# Fitting a minibinder to GlcG, swap by swap

This site on the GlcG protein poses a problem of mixed chemistry. A helix and neighboring strands expose leucine, alanine, isoleucine and valine, while nearby loops carry charges. A binder has to cover the greasy surface without stranding polar groups away from water.

All structures and binding effects here are computed; none was measured at the bench.

Target sequence: MRVKPLFLAMITCCVLQTAAAEDSRPVVAHKAILTLDNAQRLLRAAQQTAQAKGWPCAVAIVDDGGWPILGARMDGAPVVAGVELAQGKARTSALFKRPSGDLENAVNGGRPAALSAGLVMMKGAQPIIVDGQVIGAIGVSADTPAHDDEIALAALATLSRQATQ

Starting binder: MSFVEVFVKAFSQKSPLKQLAFAIKEMKENEGVEDEDEKFTDEQKKILLDQINYHLKNFGDDGDI

In silico complex, binder last:
């Protein structure tokens, strides 16, 4: 079988291009985002849990940068500050990529320097995690921190991945 | 036990390793449920495991800050 020089040169060039592509990473990266539609579904799930338990609350849902997507206060929510607290807890959870209760535990466990971040260090927010990525957070203010976390977690249990039909 | 109840109760454990053990136990017990509508979906299981495993992977079991 006779191989033409041009054919061999093409194979060599293809191999070099592949190696060069592996050594040259683009500076642009991609991230998943929390859509408004999924934030609305999470809000409804949180409010449904809160209603069923008799724990009217404020709920805040933020993106991975801690910026608001949605907020709502149920009628009868017991704490006037709950709107700001839910937002602050959600922002803390988004920016630290962990439950806001971890920050409360750090402060109460002898790391008051954590307060210097200027963020709400209170239980009641959970990161929204899809495929190992934090895409936002949900924060809740009802009557107790335990109820706040329960509402947030119950909402996360309803998280649906994007349908691609 | 419903999936929402399992999800909430898993995170009542302080340790992510205990959360994982609880979640695996409940998922295994649920596989024996006869009513197909009561079985956890693969998506539900993934959401729960992703939440627990994210913390273990990035912060370990005690999660010091």

The binder has 65 residues, and every residue cited with a higher number is the target's; the rest are the binder's. It meets GlcG through helix 1, helix 3 and a tail loop. Each variant is built on and compared with the baseline, the best design so far.

## 1. V8→Y, Y54→D and F59→Q

V8 in helix 1 rests against target E150, L153 and A154. Y54 in helix 3 covers K97, I129, G132 and V134, and F59 in the tail meets R98. Together, the swaps severely compromise predicted affinity, and the baseline stays.

No reliable bound arrangement emerges. Crowding at position 8 or burying a charge at 54 could be responsible, but their effects cannot be separated.

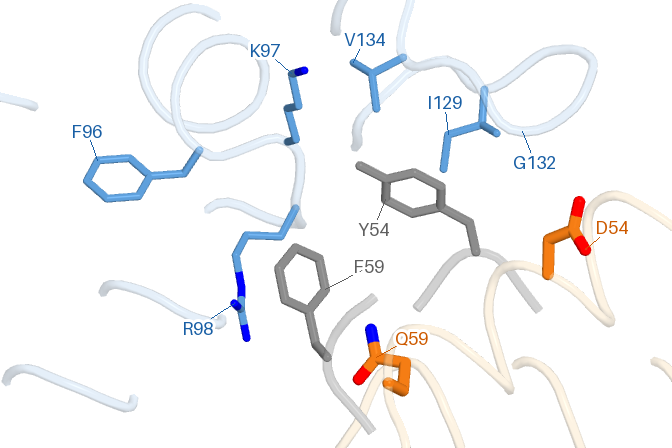
Y54→D and F59→Q, laid onto the earlier pose near target K97, R98, I129 and V134, with old side chains gray, new ones orange and target residues blue. In every panel, a dashed line is a polar contact in that particular model; the text counts only contacts that most of the models share.

## 2. F7→I

F7 in helix 1 lies across target L153, L156 and A157. With F7→I applied, predicted binding is reduced, so F7 stays.

Isoleucine reaches only A157, and binder V8 loses A154. The shorter, branched side chain probably cannot span the same surface as the ring.

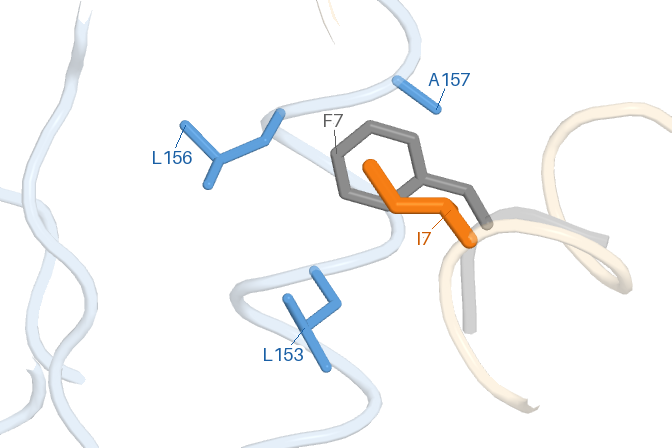
F7→I beside target L153, L156 and A157.

## 3. F3→Q, E43→K and G63→S

F3 in helix 1 touches target A157. E43 in helix 3 meets S160 and hydrogen-bonds to the R161 backbone, while the backbone of tail residue G63 bonds to R98. As a result of these swaps, computed affinity decreases sharply, and none is kept.

The binder cannot be placed with confidence. Lost hydrophobic contact, charge reversal or a stiffer tail might each contribute.

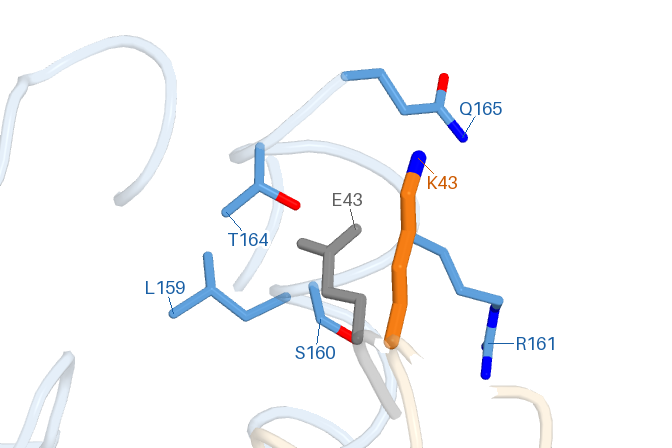
E43→K near target L159, S160 and R161.

## 4. F7→S

Serine replaces the ring that covers target L153, L156 and A157. What F7→S does to modelled binding is weaken it greatly, so the baseline stands.

No dependable pose is found. A small hydroxyl side chain presumably leaves this hydrophobic patch uncovered.

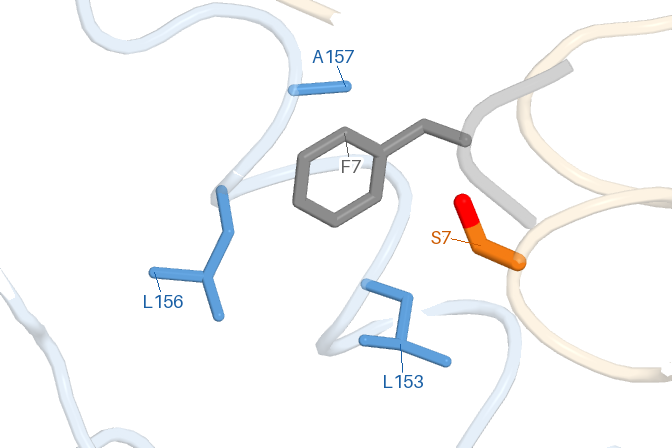
F7→S with target L153, L156 and A157.

## 5. F3→V

The binder is changed by F3→V, where helix 1 meets target A157. What follows for predicted binding is impairment, and F3 is retained.

Valine only grazes A157, and binder F7 loses L153, although Q51 gains a hydrogen bond to the I129 backbone. The larger residue may help seat the whole helix.

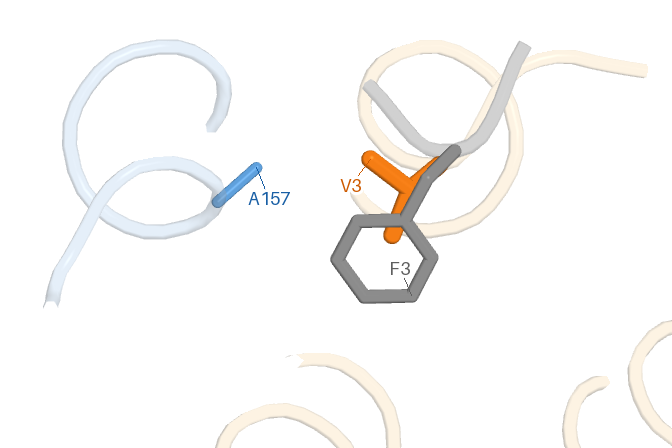
F3→V next to target A157.

## 6. Y54→L, F59→Q and I65→M

Y54 covers target K97, I129, G132 and V134, and F59 leans on R98. The terminal I65 touches R98, D102, L103 and A106, with its backbone bonded to R111. This combination is likely an improvement in binding, and it becomes the baseline.

L54 sits against P127, I129 and V134, M65 keeps the contacts of isoleucine, and Q59 has no lasting partner. Binder K46 and N58 gain packing against D131 and R98, respectively, while G63 loses its hydrogen bond. This variant alone cannot tell us which swap helps.

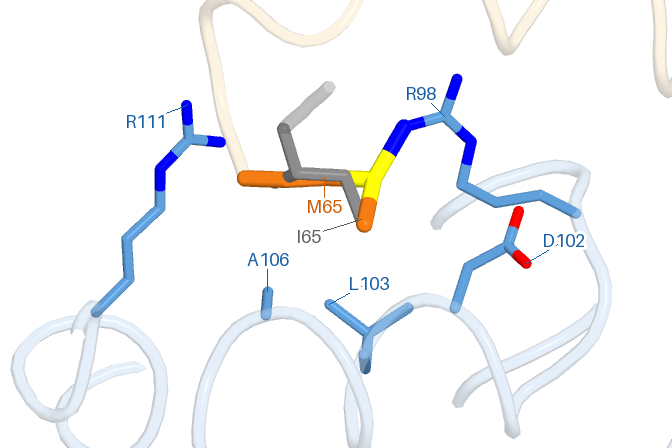
I65→M among target R98, D102, L103, A106 and R111.

## 7. D50→E

In this baseline, D50 in helix 3 hydrogen-bonds to the backbone of target G132. The D50→E swap compromises predicted affinity and is dropped.

Glutamate adds a bond to the D131 backbone but brings its negative charge close to that aspartate, and binder E43 loses its bond to R161. Repulsion plausibly outweighs the added hydrogen bond.

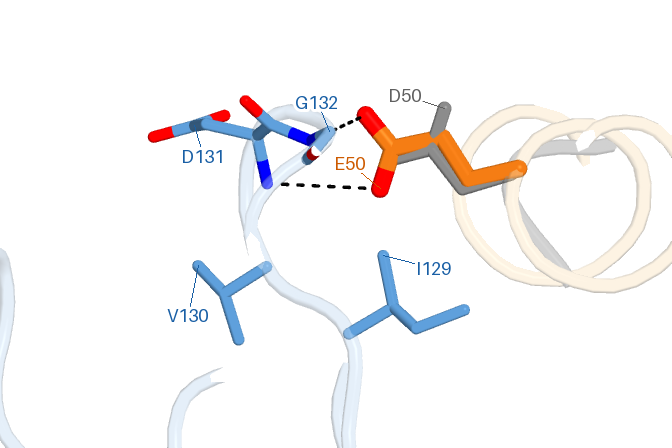
D50→E beside target I129, V130, D131 and G132.

## 8. F7→L

Leucine takes the place of the ring lying over target L153, L156 and A157. With F7→L applied, binding is expected to be greatly reduced, so F7 remains.

The model yields no trustworthy complex. Taken with isoleucine and serine, this suggests that the position needs the reach and flat shape of phenylalanine as well as its greasiness.

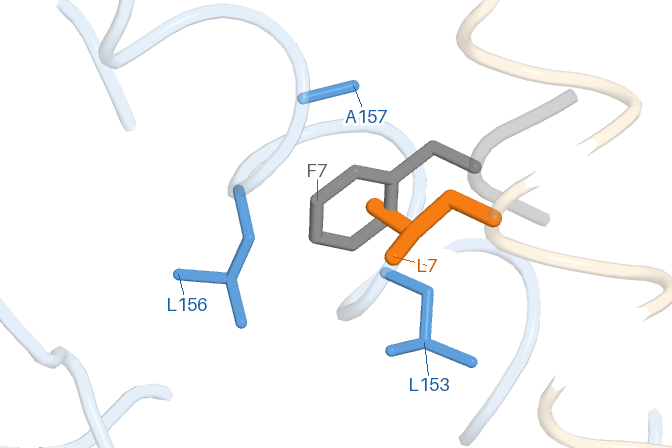
F7→L near target L153, L156 and A157.

## 9. D64→S

D64 in the tail only brushes target F96. As a result of D64→S, computed affinity roughly holds, and the baseline is unchanged.

Serine makes similarly faint contact with R111. Neither side chain seems to contribute much to the interface.

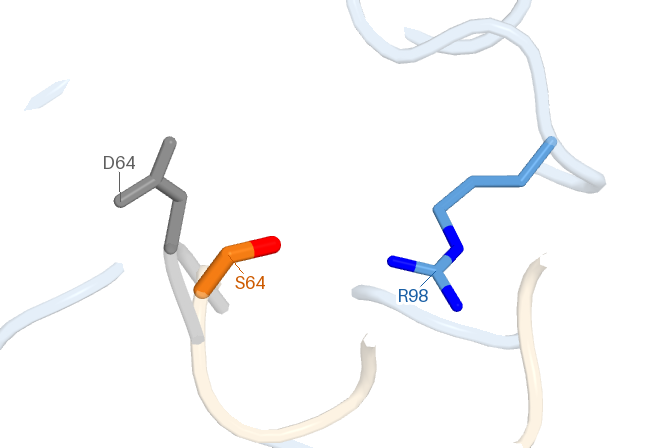
D64→S near target R98.

## 10. D50→H and M65→W

D50 bonds to the target G132 backbone, while M65 lies against R98, D102, L103 and A106. What this pair does to predicted binding is weaken it severely, and both swaps are discarded.

H50 keeps the bond and presses against D131 and G132. W65 gains F96 but gives up D102. Elsewhere, binder E43 loses its bond to R161 and K46 its packing against D131, so the added bulk may unsettle helix 3.

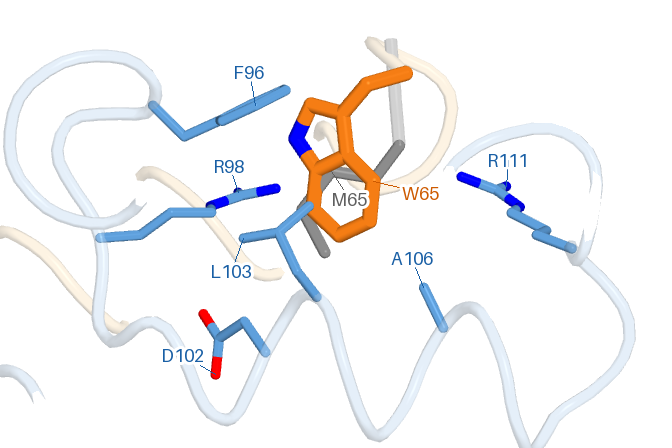
M65→W among target F96, R98, L103 and A106.

## 11. L54→Y and M65→I

The binder is changed by restoring two starting residues. L54 currently touches target P127, I129 and V134, and M65 touches R98, D102, L103 and A106. What follows for modelled binding is enhancement, giving a new baseline.

Y54 covers I129, G132 and V134 and hydrogen-bonds to the K97 backbone, which a leucine side chain cannot do. I65 retains R98, L103 and the backbone bond to R111.

Only F59→Q now separates the baseline from the start, so that swap is favorable in the predictions by itself. The contacts do not explain why.

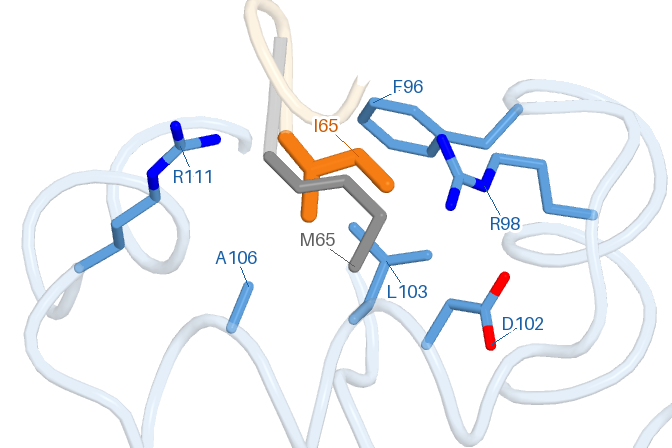
M65→I with target R98, L103, A106 and R111.

## 12. F7→Q and D64→Y

F7 spans target L153, L156 and A157, whereas D64 skims F96. The pair is likely a major setback for binding and is not carried forward.

The binder's placement becomes uncertain. Given the other swaps at position 7, losing that ring is the leading suspect, although Y64 is not tested alone.

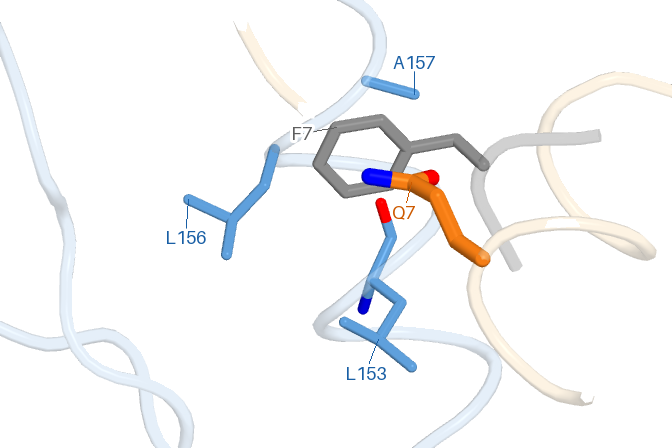
F7→Q beside target L153, L156 and A157.

## 13. I47→F

I47 in helix 3 contacts target L159. The I47→F swap boosts predicted affinity and joins the baseline.

The ring reaches both L159 and S160, and the binder shifts. F3 and Q44 now meet S160, and Q51 trades packing against I129 for a hydrogen bond to its backbone. A closer fit to the target helix apparently outweighs losing the E43 bond to R161 and the K46 salt bridge to D131.

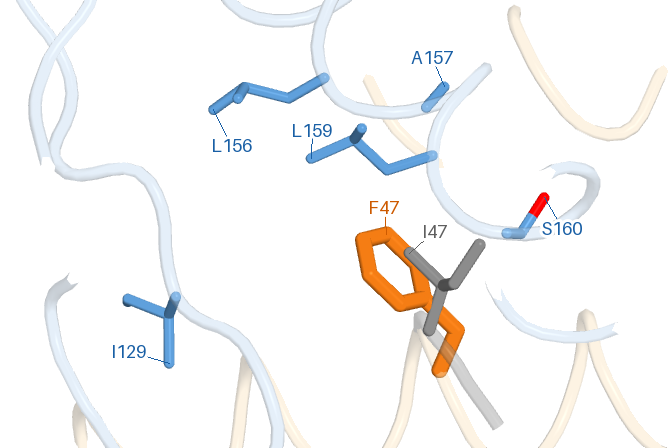
I47→F among target I129, L156, L159 and S160.

## 14. F47→Y, G63→N and D64→S

F47 rests on target L159 and S160. G63 has no stable partner, and D64 lightly touches F96 and R111. With these swaps applied, predicted binding is about maintained, so the baseline stays.

Y47 adds packing and a backbone hydrogen bond at L156, while N63 grazes R111 and S64 grazes R98. The new bond may merely repay the cost of taking a hydroxyl out of water.

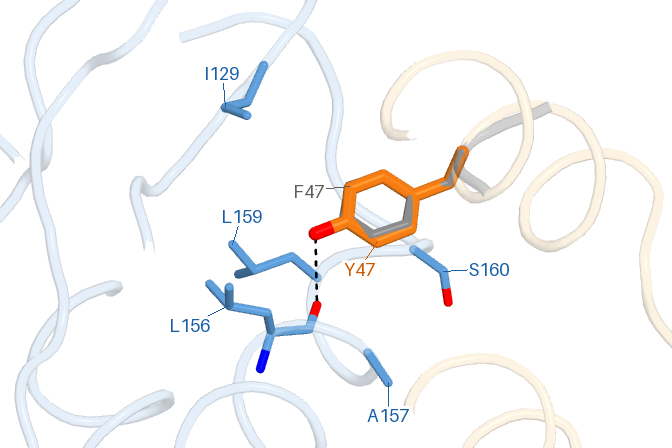
F47→Y near target L156, L159 and S160.

## 15. Q44→Y and D64→W

Q44 in helix 3 meets target S160, and D64 sits at the fringe of F96 and R111. As a result of the two swaps, modelled affinity decreases, and neither is kept.

Y44 reaches S160 and R161, and W64 lies against F96, R98 and L103. However, the backbone of binder D62 loses its bond to R111. Making room for the rings may cost more than their contacts return.

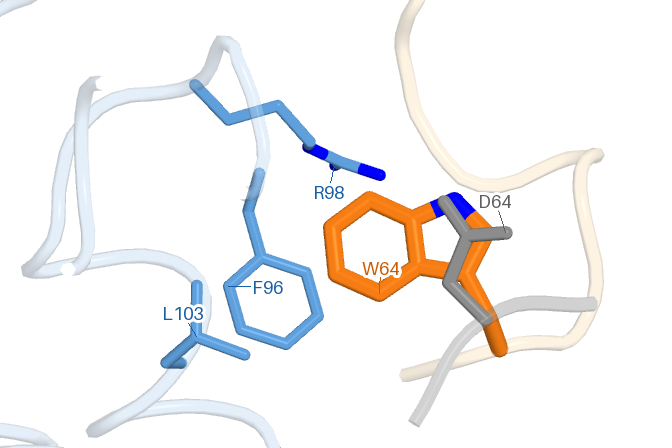
D64→W beside target F96, R98 and L103.

## 16. Q44→T and G60→W

Q44 contacts target S160, and G60 in the tail scarcely reaches R98. What these swaps do to computed binding is leave it about as is, and the baseline holds.

T44 keeps S160, W60 settles against R98 and L103, and the backbone of binder N58 gains a bond to R98. The contacts do not explain the lack of benefit.

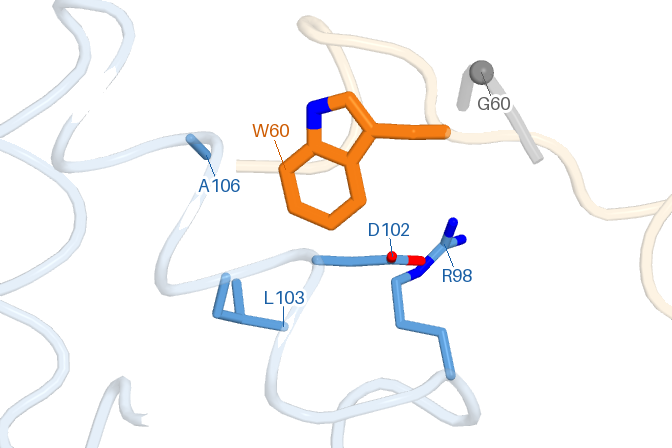
G60→W near target R98, D102, L103 and A106.

## 17. Y54→S

The binder is changed by Y54→S, at the residue that bonds to the target K97 backbone and covers I129, G132 and V134. What follows for predicted binding is severe impairment, so Y54 stays.

Serine retains only I129, and contacts gained by binder K46, F47 and Q51 do not compensate. The tyrosine ring probably both buries hydrophobic surface and holds its hydroxyl within reach of K97.

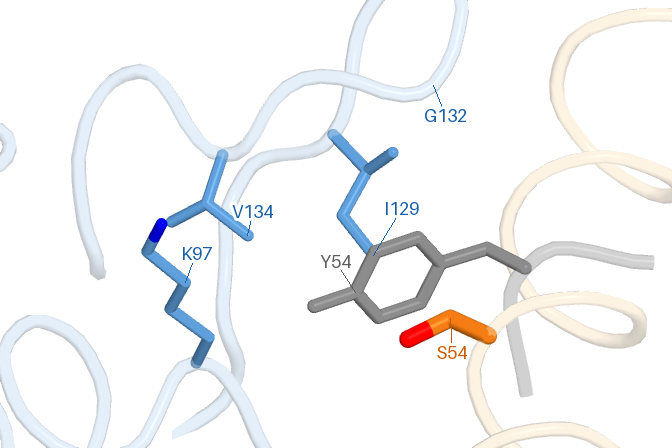
Y54→S with target K97, I129, G132 and V134.

## 18. V4→L, E43→R and Y54→L

V4 in helix 1 nestles against target A154 and A157, E43 just brushes S160, and Y54 links K97 with I129, G132 and V134. The set is predicted to be a large setback for binding and is dropped.

L4 keeps only A154 and L54 only I129, while R43 skims S160, Q162 and A163. Thinner packing is a plausible cause. Leucine at 54 also appears in the favorable variant 6, so it cannot simply take the blame.

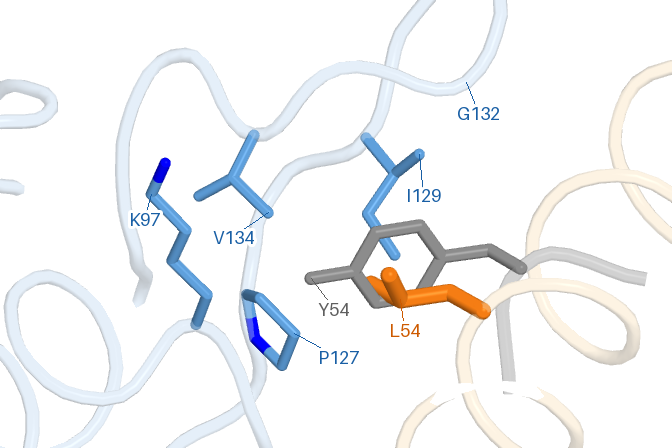
Y54→L among target K97, P127, I129, G132 and V134.

## What GlcG wants from a binder

The best design overall is variant 13, which carries I47→F and F59→Q. It is predicted to bind far better than the start, with a confidently modelled interface.

Final binder: MSFVEVFVKAFSQKSPLKQLAFAIKEMKENEGVEDEDEKFTDEQKKFLLDQINYHLKNQGDDGDI

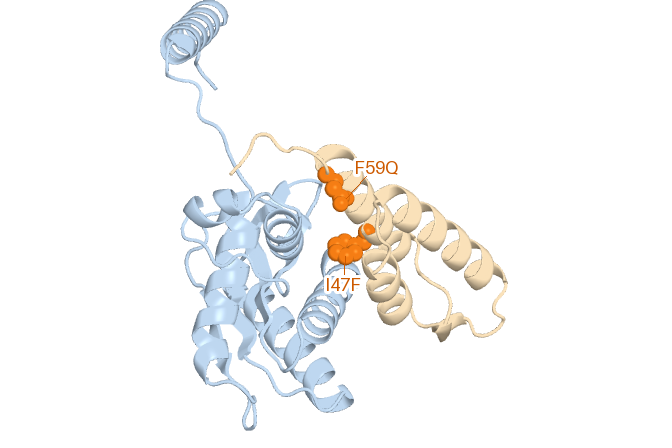
The final complex, with GlcG pale blue, the binder pale orange and the side chains from I47→F and F59→Q as orange spheres.

The predictions favor a hydrophobic face on binder helix 1, made of F3, V4, F7, V8 and F11, against the target helix around L153 and A157. Phenylalanine beats every replacement tried at position 7, and it beats valine at position 3.

On helix 3, they favor an aromatic ring at 47 over target L159 and S160, and tyrosine at 54 to cover I129 and V134 while bonding to the K97 backbone. Around these, binder Q44 meets S160, H55 meets P99, Q51 bonds to the I129 backbone, and the D62 backbone bonds to R111. In the tail, glutamine is preferred to phenylalanine at 59, and position 64 tolerates serine.

The predictions argue against shrinking the rings at 3, 7 and 54, and against extending a negative charge from position 50 toward target D131. They also give no support to extra bulk in the tail, since no variant with tryptophan there improves on its baseline.